# Fitting a minibinder to a Streptomyces ester cyclase

The target was an ester cyclase from an unclassified Streptomyces, possibly one domain of the full protein. Its site was a stretch of strands mixing hydrophobic and charged side chains, bordered by loops and a helix.

Target sequence: MSSTLQRAGDVNLTENKAVVQSFVDAWNTRDFDRFAELMGEGAVLRIGGGIVPCDPAATRAIASEWTTAFPDWRFDLLALVAEDDLVVAHMPYSGTHQHAINGIPATGRSCVVDEIVIFRLADQKIAEAWEVYDEAGMWRQLGVDQVATPK

Starting minibinder, 94 residues: SEEEEELFELIEEALEEIKEENEDTYEALEDRFEYIKKNIKNPEDPEERAYSENYLYSFIDMLLSTGLLDDEEQKEEIKRYAEEVLGVDFEEEQ

The two are predicted to dock like this:
């Protein structure tokens, strides 16, 4: 332990932030083996008023589907704050809609979408996430009329 | 509206409590809430307001379900005002 007197709780916060940083980096470098590996076996995502599985297999499928539709999708990690077992990430994303997804034909348009994702960590893996983003704003930027399409 | 302003005040009080636990968490969340609030109060058009209400819904669901707030009466009050302002039922949509 360094002379800076780190407590066990402070070490856990640092480790939790590192997991989320790795998650973002894995996506941005298309390392989807690592991306999926960071998810807990029973992990779930709360998004758009619903709860969907995001265990490793589900996460890999989601990543494949969305990066096919938006080949240049990336996150811009602007802020990363850990507290207890949570990490709050301000991580806008951007991409260009090049292939169909969710029944919506490619629009060829780009979007930049603001989002906060809150991650709950357990055993150095992501156990739960809350995605807080302007989904309707995304579809508006892409020129799509159907705003409330469920995921 | 008076209910909308009360909801915003309740959320701001909740964020101040979060600040007491972790100032950096507060700064990240408060910045996003101010963005949402601005677009609800001063939308460029009716569609921007509707989109911002969806964003507010997600923000509130996060506050109610993450454990960042631990006062059940406070959470219930936020839920009640949010359901009135947004015209949704958090119990059925969670």
């Amino acid at each position: 332990m360094s002379s800076t007197l780190q407590r066990a709780g402070d070490v856990n916060l640092t480790e939790n932030k590192a997991v989320v940083q790795s998650f973002v980096d894995a996506w941005n470098t298309r390392d989807f083996d690592r991306f999926a590996e960071l998810m807990g076996e029973g992990a779930v995502l709360r998004i758009g008023g619903g709860i969907v599985p995001c265990d490793p297999a589900a996460t890999r499928a989601i990543a494949s589907e969305w990066t096919t539709a938006f080949p240049d999708w990336r996150f811009d990690l602007l802020a990363l704050v850990a507290e207890d077992d949570l990490v709050v990430a301000h991580m806008p994303y951007s991409g260009t809609h090049q292939h169909a997804i969710n029944g919506i034909p490619a629009t060829g348009r780009s979007c930049v979408v603001d989002e906060i994702v809150i991650f709950r960590l357990a055993d150095q893996k992501i156990a739960e996430a809350w995605e807080v983003y302007d989904e309707a704003g995304m579809w508006r930027q892409l020129g799509v009329d159907q705003v409330a399409t469920p995921k | 509206s008076e209910e909308e302003e009360e909801l915003f005040e309740l959320i701001e009080e909740a964020l101040e409590e979060i600040k007491e636990e972790n100032e950096d968490t507060y700064e990240a969340l408060e910045d996003r809430f101010e963005y949402i609030k601005k677009n609800i109060k001063n939308p460029e058009d009716p569609e921007e307001r509707a989109y911002s209400e969806n964003y507010l819904y997600s923000f509130i669901d996060m506050l109610l379900s993450t454990g960042l707030l631990d006062d059940e009466e406070q959470k219930e009050e936020i839920k009640r005002y949010a359901e009135e302002v947004l015209g949704v039922d958090f119990e059925e949509e969670q």

All structures and effects on binding were computed, not measured. Each mutant was built on the incumbent, the best design so far, and compared with it. Substituted residues belong to the binder, and the residues they touch to the target.

## Helix 2 and the hydrophobic strands

A28N changed a helix 2 alanine that grazed the target's V88 and I116. Binding was expected to decrease sharply, and no reliable pose emerged. A polar amide probably paid too much to shed its water against these hydrophobic side chains.

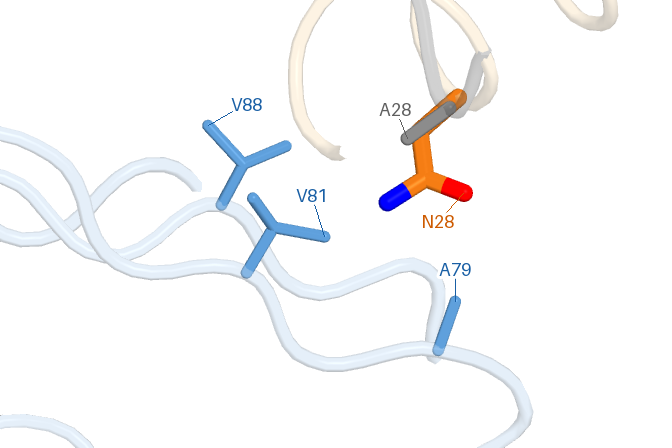
A28N laid onto the incumbent's pose near A79, V81 and V88, with the old side chain gray, the new one orange and target residues blue. The close-ups each come from a single predicted structure, whose polar contacts are dashed; only those that persist from model to model count as bonds in the text.

In L29A+R32G+L68K, L29 had brushed I116 and I118, R32 had packed on I116 and formed a salt bridge with D114, and L68 had rested on L86. The set was a large predicted downgrade, with no trustworthy complex. Lost packing, a lost charge pair or a helix-weakening glycine could each have contributed.

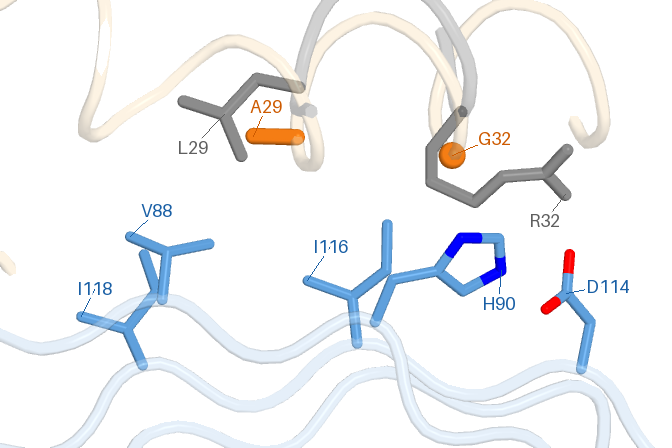
R32G and L29A beside the target's V88, H90, D114, I116 and I118.

A28N+S52N+K79R revisited the alanine near V88 and I116 and changed two residues with no steady target contact. It left the modelled hold far looser and the pose uncertain. A28N had done as much alone, so little could be learned about its companions.

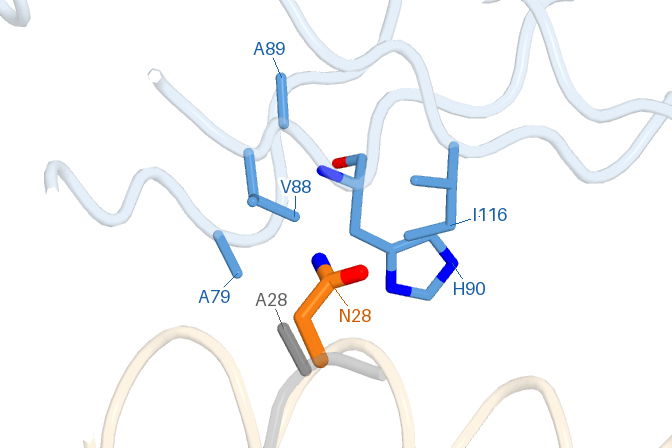
A28N laid onto the incumbent's pose near the target's A79, V88, A89, H90 and I116.

## Helix 3 and the loop after it

Before E47D+T66S+L68M, E47 had no steady partner, T66 packed on I118 and W130 with a backbone hydrogen bond to R120, and L68 touched L86. Predicted binding went down steeply, and the binder found no dependable placement. Even conservative changes may have spoiled the loop's fit, as serine lacks threonine's methyl group.

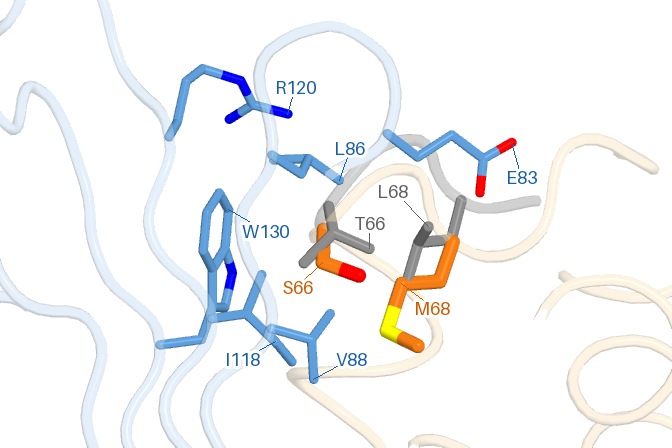
T66S and L68M with the target's E83, L86, V88, I118, R120 and W130.

N22Y+T25V+M62Y replaced an asparagine skimming V81, A82 and E83, a threonine hydrogen-bonded to E83, and a methionine lying on I118 and W130. Computed binding deteriorated greatly, leaving the pose unresolved. Valine could not supply that hydrogen bond, and tyrosine may have crowded the methionine's spot.

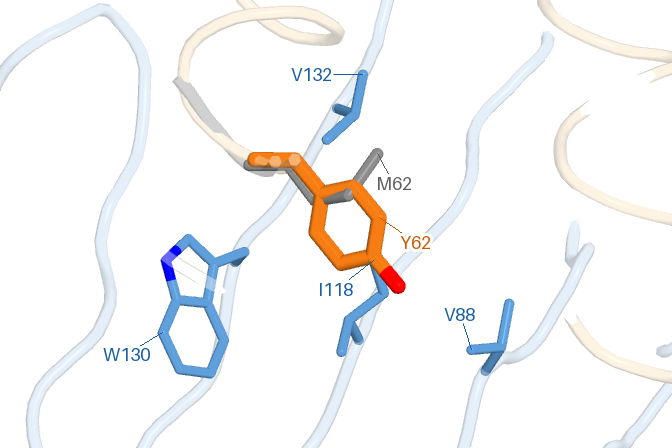
M62Y laid onto the incumbent's pose by the target's V88, I118, W130 and V132.

T25K+Y51Q+Y55F also changed E83's partner, along with Y51, which sat on A136, and Y55, which covered V132, Y133 and D134. Binding was expected to fall far below the incumbent's. With no credible pose, the cause stayed unclear, though lost aromatic packing at position 51 was one candidate.

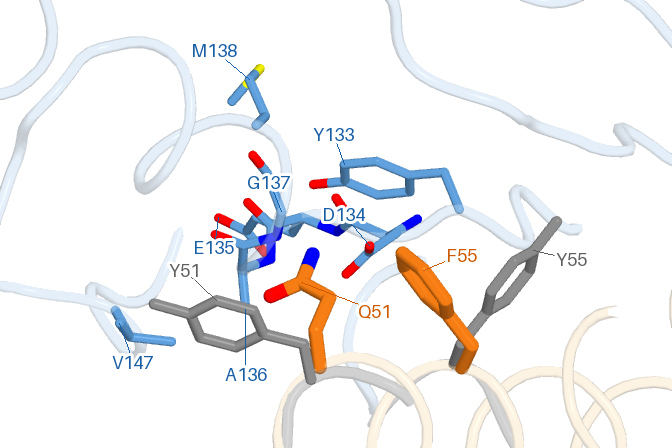
Y51Q and Y55F laid onto the incumbent's pose near the target's Y133 through M138 and V147.

## The acidic edges

In E21K+R32K, E21 had sat near the like-charged E83, while R32 had packed on I116 and paired with D114. This was a large predicted upgrade and became the incumbent. K32 kept arginine's contacts, and K21 only grazed E83. Relief of charge repulsion was a plausible reason, but neither substitution was tested alone.

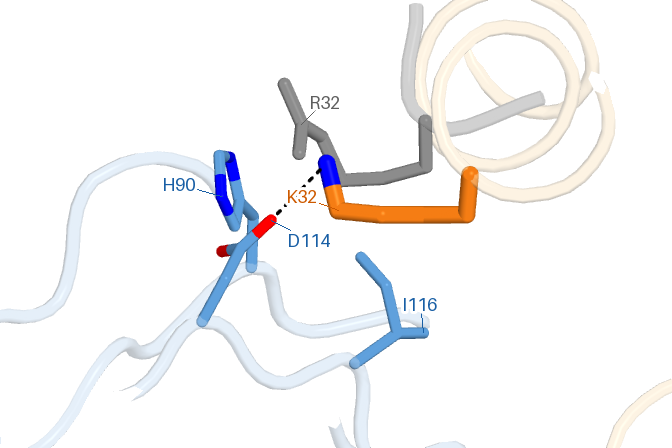
R32K next to the target's H90, D114 and I116.

E47K+V88I altered a glutamate now brushing D145 and V147, and the binder's own V88, which grazed K151. The modelled hold stayed about as it was, and the pair was not kept. K47 formed a salt bridge with D145, while I88 had no steady contact. An exposed charge pair may have gained little over contact with water.

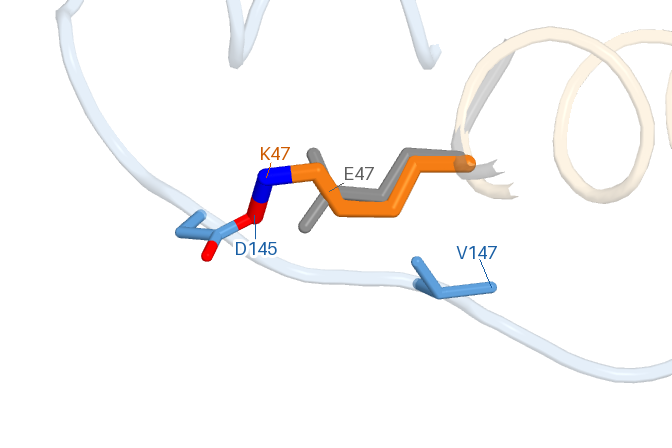
E47K facing the target's D145 and V147.

## Helix 3 and the flanking loops

Y51M+N54W+M62L came next. In the incumbent, Y51 packed on E135, A136, W139, V147 and A148 and hydrogen-bonded to A148's backbone, N54 had no steady partner, and M62 lay on I118 and W130. Predicted binding went down.

W54 spread across G48, G49 and A148 through K151, bonding to T149's backbone, and L62 kept methionine's partners. But M51 lost W139, V147 and the hydrogen bond, and the binder's K32 and F59 lost packing on D114 and V132, respectively. The new loop contacts apparently did not repay these losses.

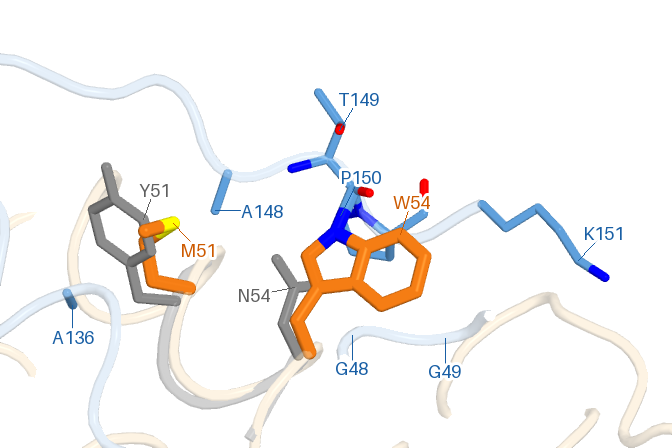
Y51M and N54W among the target's G48, G49, A136 and A148 through K151.

Y57Q replaced a ring resting on G49. Computed binding remained comparable, and the incumbent stood. Glutamine touched G49 too, suggesting that this contact did not require an aromatic.

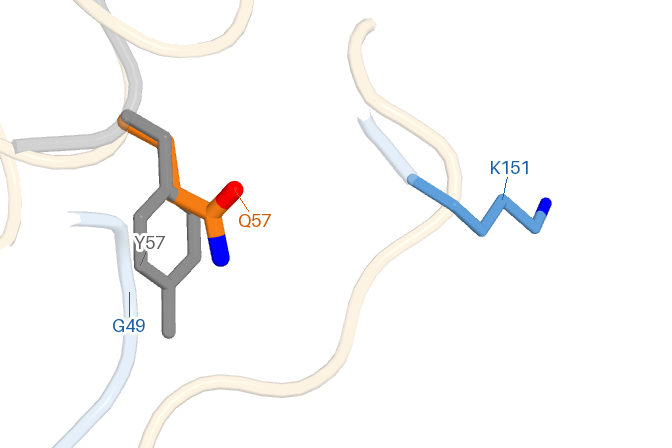
Y57Q near the target's G49 and K151.

## The patch around the target's V88 and I116

A28I+S52A+E93F changed the alanine grazing V88 and I116, a serine with no steady partner, and a glutamate brushing R46. Binding was expected to increase, and all three were carried forward. I28 packed on A79, V88 and I116, while A52 and F93 made no steady contact. Better filling of the hydrophobic patch was the likeliest explanation, although A28I was never isolated.

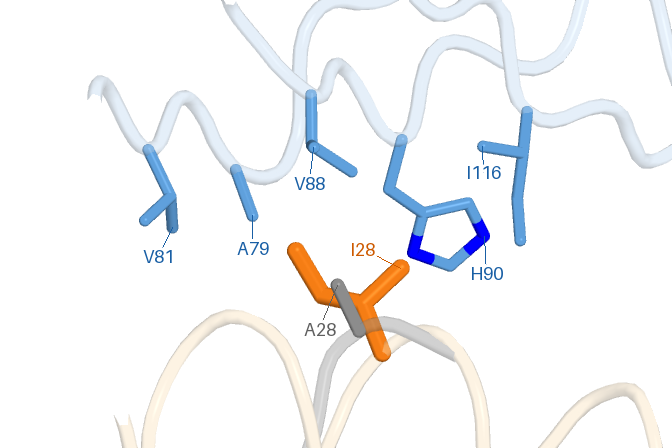
A28I amid the target's A79, V81, V88, H90 and I116.

In I28F+L29F+E91Q, I28 had packed on that patch, L29 had just reached I116, and E91 had no steady partner. The result was a large predicted downgrade. F28 traded A79 and V88 for H90 while keeping I116, F29 packed on V88 and I116, and Q91 met I51. The binder's T25 lost its hydrogen bond to E83, so two adjacent rings may have pushed helix 2 out of place.

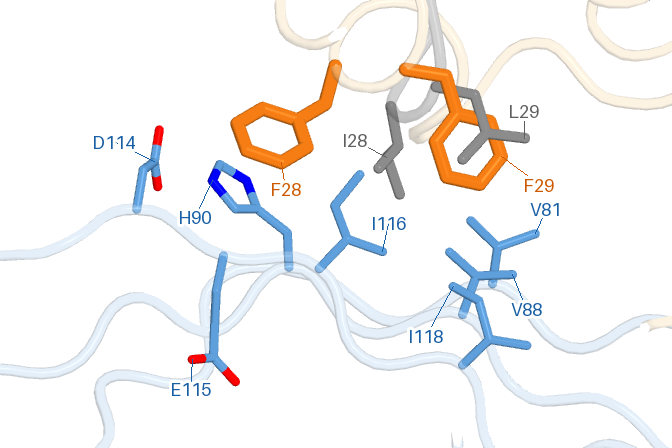
I28F and L29F against the target's V81, V88, H90, D114, E115, I116 and I118.

## The strand carrying V132 and Y133

F59Y added a hydroxyl to a ring packed on V132. It left the modelled hold essentially unchanged and was not adopted. Y59 stayed on V132 and the binder's M62 joined it, but Y51 lost E135 and W139, perhaps an even trade.

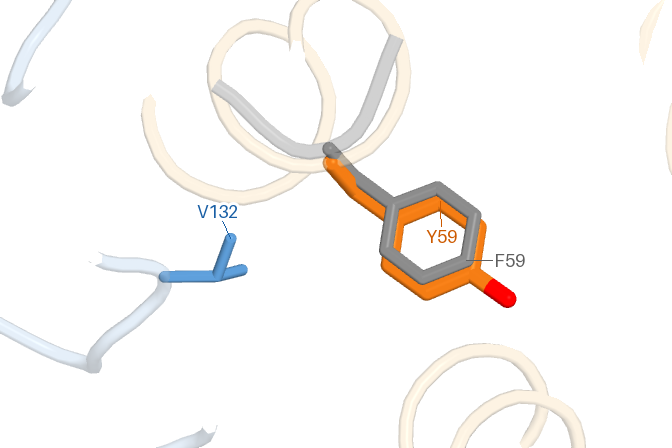
F59Y beside the target's V132.

Before K21I+Y55M+M62E, K21 formed a salt bridge with D84, Y55 covered V132 through D134, and M62 lay on I118 and W130. Predicted binding dropped steeply, with no convincing pose. Burying a carboxylate on hydrophobic surface was probably costly, as losing the salt bridge may have been.

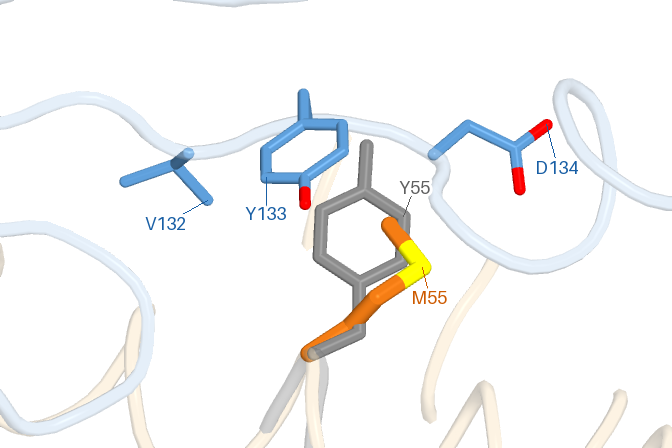
Y55M laid onto the incumbent's pose along the target's V132, Y133 and D134.

Y55S removed the ring covering V132, Y133 and D134. Computed binding improved, and the mutant became the incumbent. S55 hydrogen-bonded to Y133's backbone, the binder's K32 reached V132, and its N54 bonded to E135. A small polar residue seemingly let its neighbors settle closer.

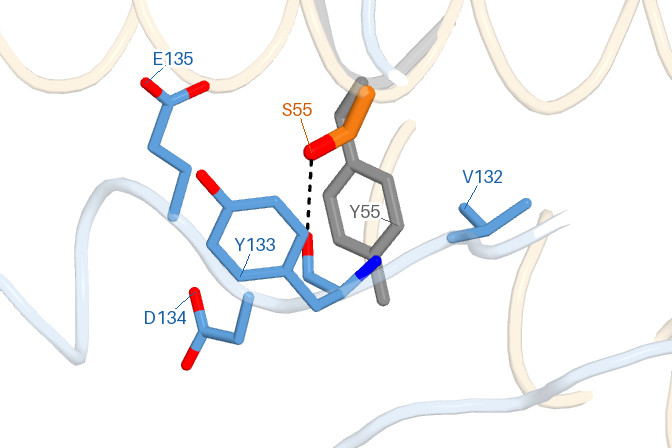
Y55S with the target's V132, Y133, D134 and E135.

## What this target wants

The best design carried E21K+A28I+R32K+S52A+Y55S+E93F. It had a confidently modelled interface and was predicted to bind far better than the start.

Final sequence: SEEEEELFELIEEALEEIKEKNEDTYEILEDKFEYIKKNIKNPEDPEERAYAENSLYSFIDMLLSTGLLDDEEQKEEIKRYAEEVLGVDFEEFQ

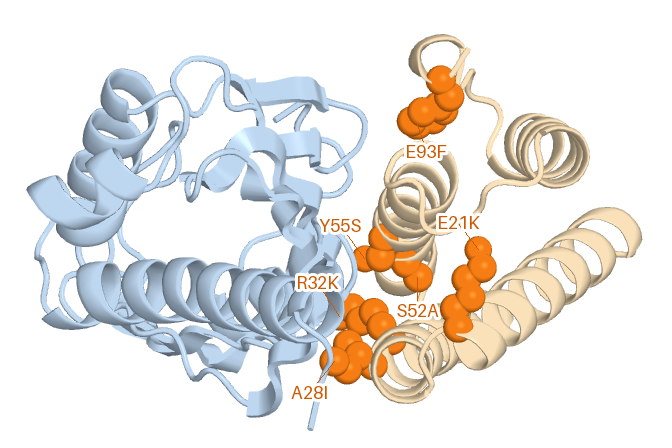
The final complex, target pale blue and binder pale orange, with side chains that differ from the start as orange spheres.

On helix 2, the predictions favored a medium-sized hydrophobe at 28 against the target's V88 and I116, a positive charge at 32 for D114, and T25's hydrogen bond to E83. Lysine at nearby position 21 suited the same acidic edge.

On helix 3, they favored tyrosine at 51 against A136 and W139, serine at 55 for Y133's backbone, and methionine at 62 on I118 and W130. The binder's D61 paired with R46, its S65 bonded to W130, and its T66 and L68 covered I118 and L86. Positions 47, 57 and 59 tolerated some change.

The predictions most clearly disfavored asparagine at 28. Combined substitutions also cautioned against paired aromatics at 28 and 29, a charge at 62, and disturbing the loop at 66 and 68.